The target, ribosomal protein S3AE: MTPSTPIRQPCPPGACICEREQLLDTPGADLRILKLTRQEEKRLLERLENLKDLADLEHMQRQMLEKLGIRVQITPSDNEVRSMRGIAISLGELPGLCRKTRQSIPAAIRRAMENRPEIAYRLLDAQDLLRGT

The starting design, a 69-residue minibinder: MSKYSEEEKAIFQELYDDVLFGAIPIIEAIQAHAHASKSKRVKKALYKLRDELSEEFSKALDIIQEKIN

The predicted pose of the binder on its target:
Amino acid sequence: MTPSTPIRQPCPPGACICEREQLLDTPGADLRILKLTRQEEKRLLERLENLKDLADLEHMQRQMLEKLGIRVQITPSDNEVRSMRGIAISLGELPGLCRKTRQSIPAAIRRAMENRPEIAYRLLDAQDLLRGT
Amino acid sequence: MSKYSEEEKAIFQELYDDVLFGAIPIIEAIQAHAHASKSKRVKKALYKLRDELSEEFSKALDIIQEKIN
Repeated sequence: MTPSTPIRQPCPPGACICEREQLLDTPGADLRILKLTRQEEKRLLERLENLKDLADLEHMQRQMLEKLGIRVQITPSDNEVRSMRGIAISLGELPGLCRKTRQSIPAAIRRAMENRPEIAYRLLDAQDLLRGT
Repeated sequence: MSKYSEEEKAIFQELYDDVLFGAIPIIEAIQAHAHASKSKRVKKALYKLRDELSEEFSKALDIIQEKIN
């Protein structure tokens, strides 16, 4: 067995549906997400909670897509109850991404926006320009 | 309290991110070798190495963060 196969530890039974084994059995699958180990994920989440501005958010979106295959999607949403920002944060479908991690990444970004609301304001302004041709 | 300018802090932030994203494949490679090893002694040594190196990366990130703060 070659050690080149990514070996993120499987989730406990019933904890999530990450399809790790199915992903490993799929020829040509993108395995970058399986490289994210527990301690490094913790540091990634800490980094996301401390985003500095909109440029910083965009930088981290690019890095996460390039290095891990994680697509962070941020869109306007009228369904944001009790939020004045009106922003929905989600991740694109990514086999191998644990349920806990799928929830933690958007939560970290939302905390950053709560700490620095201008990130959300600038993001909505930029998206309105792109939409309002 | 940092003595660095905002431009200098941006340099440290870039380094922070390079270290963070650079550590990810390195730590995983050690873990993959540990997982694949048939030797119980080698497996134990490699998991220990993974934990120790992950801690050193974390210390490096903390040092860089102090320059940014």

The site is largely helical and mixes charged with nonpolar side chains. The binder's first helix sets Leu20 and Phe21 against target Leu44 and its neighbours, while binder Asp17 pairs with target Arg47. The following loop and second helix meet target Lys35, Thr37 and Glu40, and the third helix runs past target Gln39, Glu40 and Arg43.

All structures and outcomes here come from computation, not from experiment. Each round swaps binder residues in the template, the best design so far, and is judged against it.

The first round changes glutamine 13 to tyrosine and serine 54 to histidine, for a predicted loss. Position 13 leaves target Arg47 for Lys52, while His54 keeps serine's contacts with target Gln39 and Glu40. Target Arg43 loses hydrogen bonds to binder Tyr16 and Ser58, which may matter, though neither swap can be singled out.

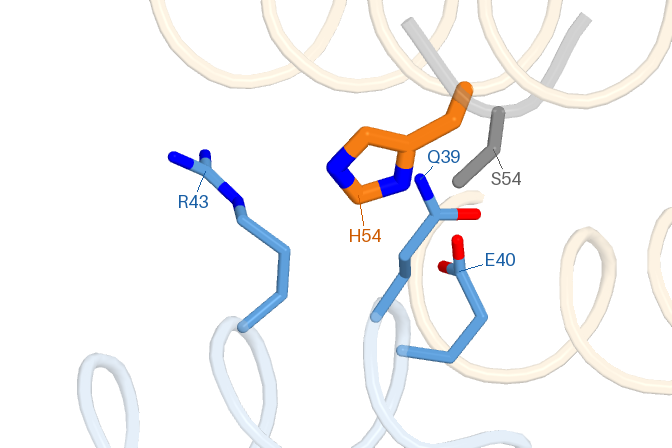
Serine 54 to histidine, with the old side chain gray, the new one orange, and target Gln39, Glu40 and Arg43 blue. In every panel, a dashed line is a polar contact in that particular model; the discussion ignores those that don't recur across predictions.

Swapping isoleucine 27 to methionine is expected to reduce affinity sharply. The branched isoleucine in the second helix rests on target Thr37 and Glu40, whereas methionine reaches only Glu40. A longer, more flexible chain probably fills this spot less well.

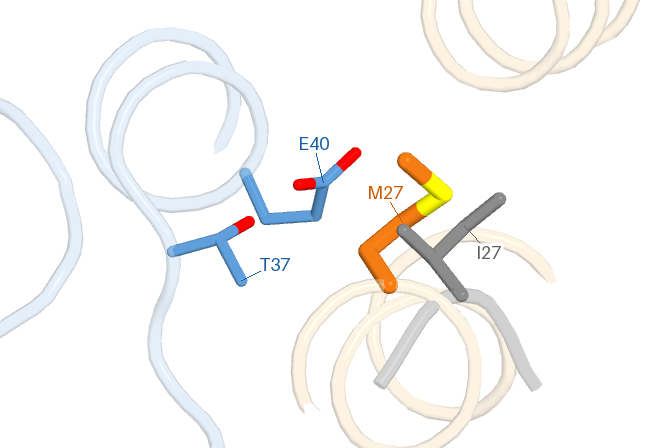
Isoleucine 27 to methionine, beside target Thr37 and Glu40.

Next door, glutamate 28 to tyrosine leaves predicted affinity about level. The ring gives up target Pro6 and a hydrogen bond to the Ile7 backbone, and lies against target Ile7, Leu34, Lys35 and Thr37. The exchange seems even, and the swap is not kept.

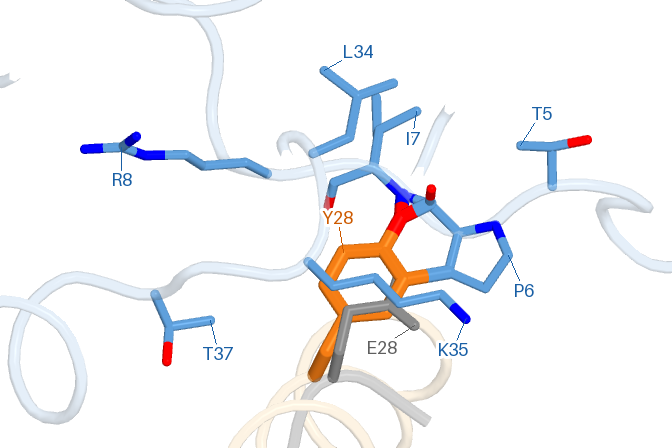
Glutamate 28 to tyrosine, among target Pro6, Ile7, Leu34, Lys35 and Thr37.

Glutamine 13 to tryptophan with leucine 20 to glutamine brings a large predicted loss. In the template, both positions touch target Arg47, and Leu20 also covers target Arg43 and Leu44. A polar amide may suit that surface poorly, but the variant cannot be placed reliably, so its contacts are unknown.

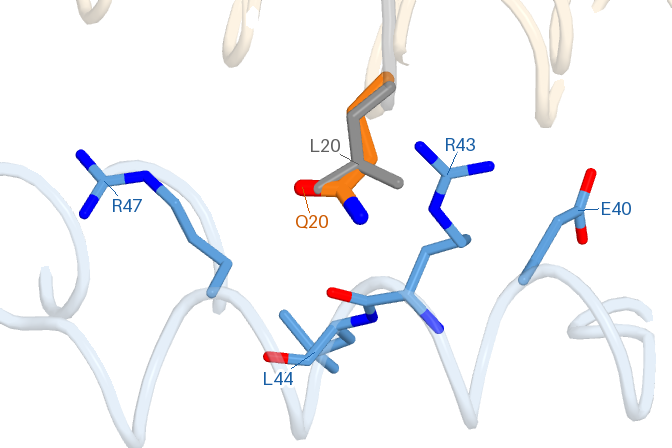
Leucine 20 to glutamine, with target Glu40, Arg43, Leu44 and Arg47.

Pairing glutamate 28 to methionine with serine 58 to aspartate is expected to reduce affinity greatly. Met28 lacks glutamate's hydrogen bond to the target Ile7 backbone. Asp58 forms a salt bridge with target Arg43 but sits near the negative Glu40, where repulsion may offset it. The binder shifts, losing contacts with target Leu44 and Thr37.

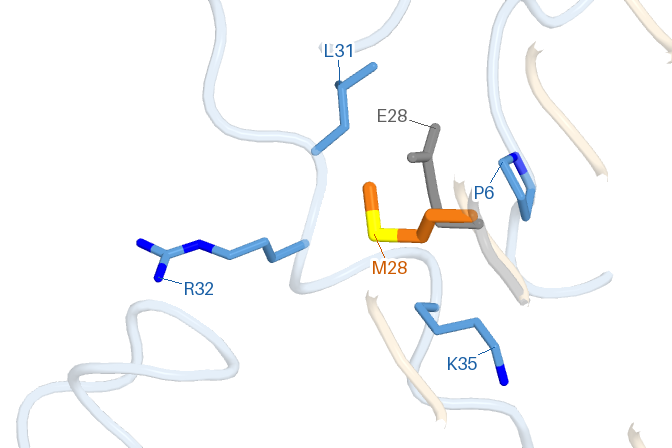
Glutamate 28 to methionine near target Pro6 and Lys35, with the old binder overlaid on the new pose.

In the loop after the first helix, isoleucine 24 to aspartate gives a predicted gain. Isoleucine nestles against target Lys35, Leu36, Glu40 and Leu68, yet aspartate holds no lasting contact. The binder moves: its Leu20 reaches target Glu40 and its Ile27 and Gln31 settle on target Lys35, while its Tyr16 draws away from target Arg43 and Arg47. The benefit probably lies in this reseating. The variant becomes the template.

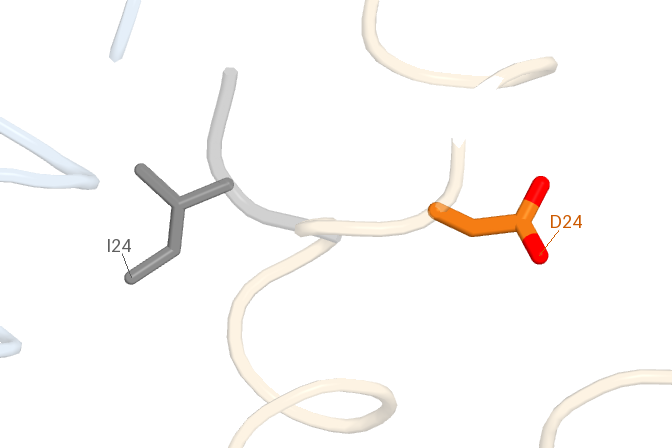
Isoleucine 24 to aspartate, with the old binder overlaid on the new pose and no target residue near enough to draw.

Changing serine 54 to alanine produces a large predicted loss. From the third helix, serine hydrogen-bonds to target Thr37 and Glu40, while alanine only grazes Thr37. Because the swap removes just a hydroxyl, those bonds appear important to the fit.

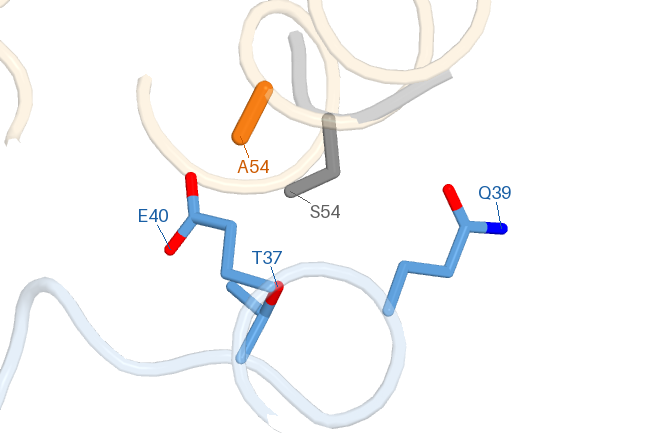
Serine 54 to alanine, facing target Thr37, Gln39 and Glu40.

Tyrosine 47 to aspartate together with serine 54 to threonine is expected to reduce affinity severely. The template's Tyr47, also in the third helix, lies on target Leu24, Leu31 and Leu34, an unpromising surface for a carboxylate. Threonine retains a hydroxyl, but the modelled placement is too uncertain to show whether it still bonds.

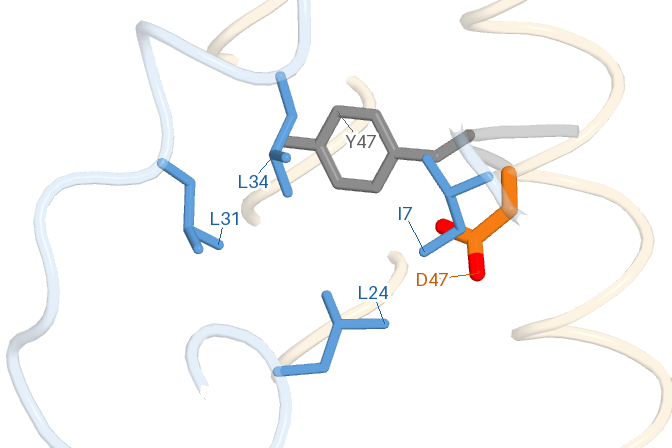
Tyrosine 47 to aspartate, overlaid on the earlier pose beside target Ile7, Leu24, Leu31 and Leu34.

A round combining tyrosine 47 to methionine and serine 54 to arginine ends in a large predicted loss. Of the target leucines, methionine reaches only Leu24. Arg54 forms a salt bridge with target Glu40, but binder Arg50 loses its own, and serine's bond to target Thr37 disappears. The new charge pair may merely replace an existing one.

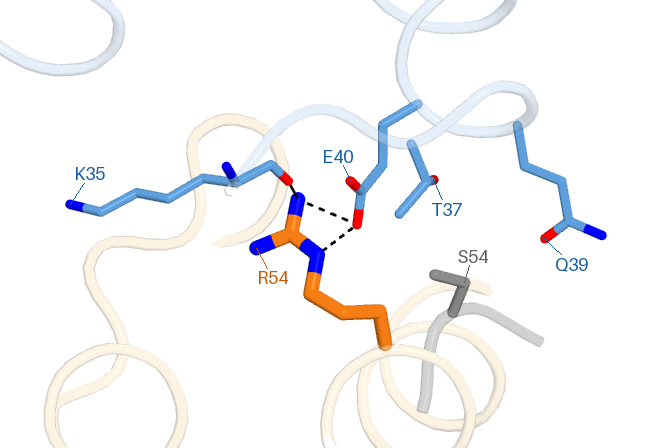
Serine 54 to arginine, with target Lys35, Thr37, Gln39 and Glu40.

On its own, tyrosine 47 to aspartate is expected to reduce affinity markedly. Aspartate finds no stable partner, and the binder shifts, shedding contacts with target Lys35 and Arg47. This swap therefore suffices for a loss, plausibly because the ring holds the binder on the leucine patch.

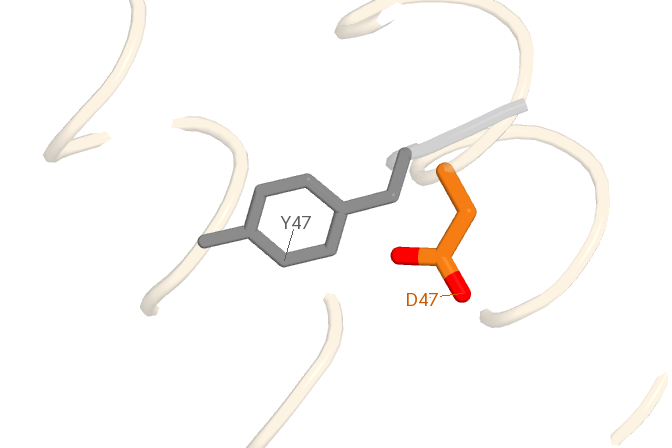
Tyrosine 47 to aspartate, with the old binder overlaid on the new pose and no target residue in drawing range.

Tyrosine 47 to asparagine also yields a large predicted loss. The neutral amide leaves the target leucines as aspartate does, and the same contacts lapse elsewhere. The missing ring, more than the added charge, is thus the likely cause.

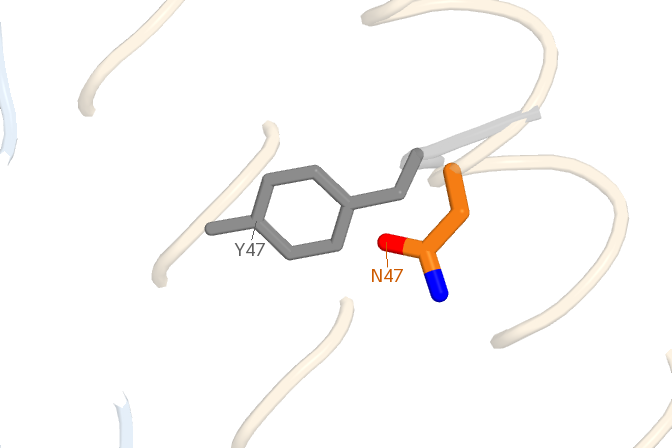
Tyrosine 47 to asparagine, with the old binder overlaid on the new pose and no target residue close enough to show.

Tried on the present template, glutamate 28 to tyrosine is expected to reduce affinity steeply. Glutamate now forms a salt bridge with target Lys35. Tyrosine turns instead to target Leu31 and Leu34, and binder Ile27 and Gln31 slip off Lys35 too. A formerly neutral swap seems costly once the residue has acquired a different job.

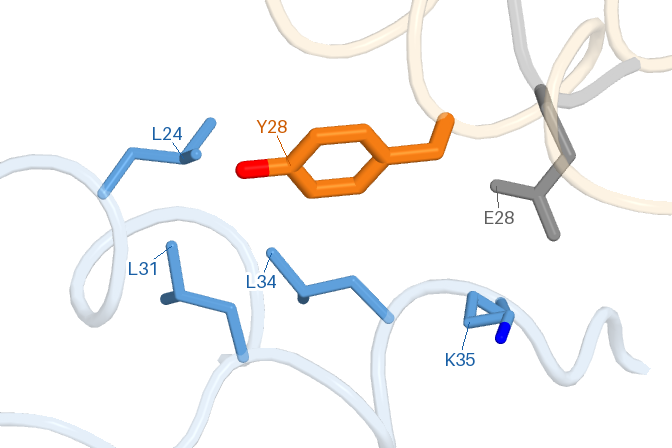
Glutamate 28 to tyrosine near target Leu31, Leu34 and Lys35, with the old binder overlaid on the new pose.

In the first helix, tyrosine 16 to phenylalanine with phenylalanine 21 to leucine makes for a predicted gain. Position 16 only brushes target Arg43 and Arg47 either way. Leu21 keeps target Gln63, Lys67 and Leu68 but releases Leu44, Met60 and Met64. Binder Asp17, Ala23 and Lys44 gain target Met60, Lys67 and Ser4, respectively. The smaller leucine may let the binder settle, though neither swap is tested alone. Both enter the template.

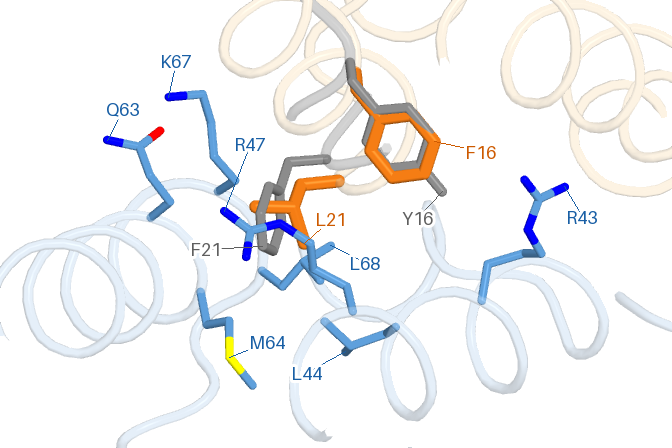
Phenylalanine 21 to leucine and tyrosine 16 to phenylalanine, with target Arg43, Arg47, Gln63, Lys67 and Leu68.

Lysine 44 to histidine and leucine 61 to tyrosine, both in the third helix, bring a large predicted loss. Lysine pairs with target Glu21 and hydrogen-bonds to target Ser4 and the Thr5 backbone. The shorter, mostly neutral histidine simply leans on target Leu24. Tyr61 keeps target Arg43 and adds a hydrogen bond to Glu40, apparently without compensating.

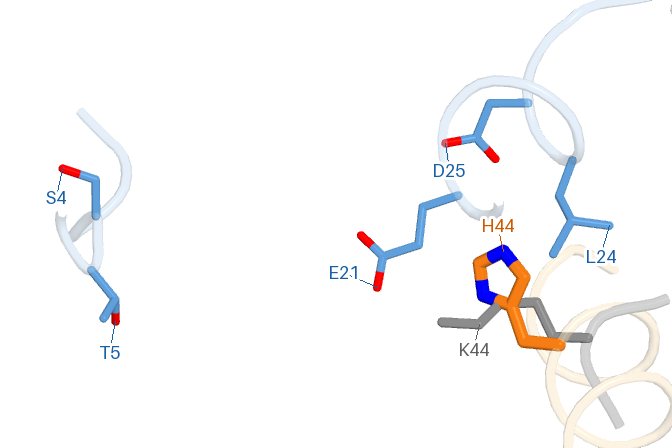
Lysine 44 to histidine, among target Ser4, Thr5, Glu21 and Leu24.

With leucine 21 to valine and tyrosine 47 to phenylalanine, the predicted loss is again large. One swap shortens the side chain facing target Gln63, Lys67 and Leu68; the other removes the hydroxyl from the ring on target Ile7, Leu24 and Leu34. No trustworthy arrangement emerges, so contacts cannot explain the result.

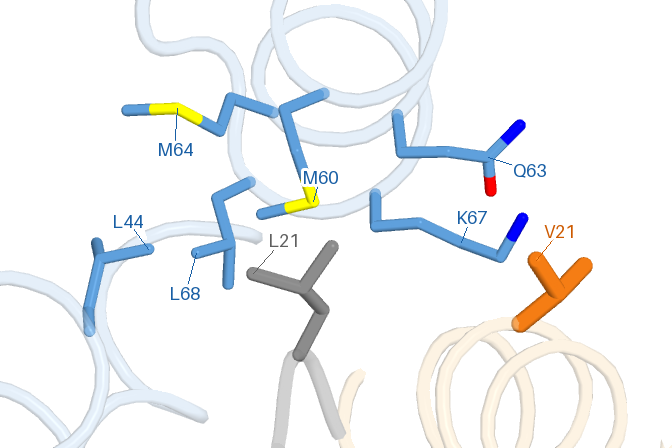
Leucine 21 to valine, overlaid on the earlier pose beside target Gln63, Lys67 and Leu68.

Swapping glutamine 31 to arginine and lysine 44 to glutamate is expected to reduce affinity substantially. Position 31 moves from target Lys35 to Leu24 and Leu34 as the binder shifts. Glu44 loses all of lysine's partners, as might be expected when a negative charge replaces a positive one opposite target Glu21.

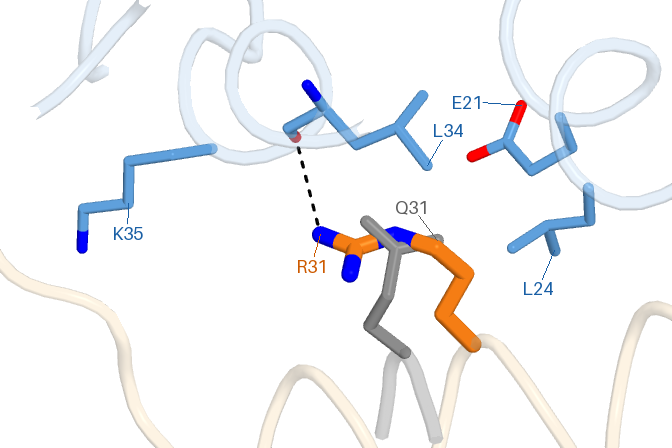
Glutamine 31 to arginine near target Leu24, Leu34 and Lys35, with the old binder overlaid on the new pose.

Tyrosine 47 to phenylalanine with serine 54 to leucine results in a large predicted loss. Phe47 keeps target Leu24 but loses Ile7 and Leu34. Leucine cannot reproduce serine's hydrogen bonds to target Thr37 and Glu40, and only skims them. The binder shifts, and either swap could be responsible.

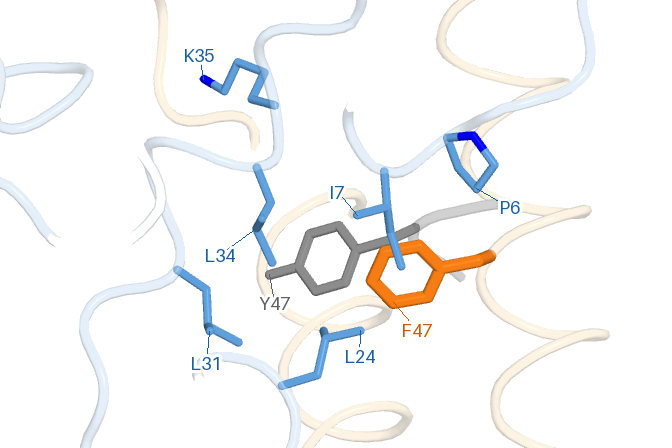
Tyrosine 47 to phenylalanine, with target Ile7, Leu24, Leu31 and Leu34.

The best design overall carries tyrosine 16 to phenylalanine, phenylalanine 21 to leucine and isoleucine 24 to aspartate. Its interface is modelled with confidence, and its predicted gain over the start is large.

Its sequence: MSKYSEEEKAIFQELFDDVLLGADPIIEAIQAHAHASKSKRVKKALYKLRDELSEEFSKALDIIQEKIN

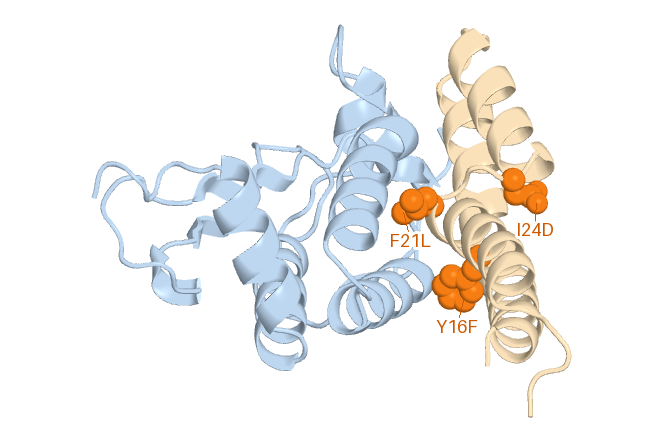
The final complex, with the target pale blue, the binder pale orange and the side chains that differ from the start as orange spheres.

The predictions favor a binder whose third helix matches the target's changing chemistry along its length. Single swaps give the clearest support to Tyr47 on the nonpolar patch around target Leu24 and Leu34, and to the small hydroxyl of Ser54 at target Thr37 and Glu40. Paired swaps suggest keeping a positive Lys44 opposite target Glu21 and an uncharged Ser58 near target Glu40 and Arg43.

In the second helix, they favor a branched Ile27 and an acidic Glu28 at target Lys35. In the first, binder Asp17 pairs with target Arg47, nonpolar Leu20 covers target Leu44, and Leu21, introduced alongside Phe16, meets target Leu68. Loop position 24 does better with aspartate than isoleucine, despite touching less. The changes to avoid are short polar residues at binder position 47, loss of the hydroxyl at 54, methionine at 27, and trading established salt bridges for nonpolar contact.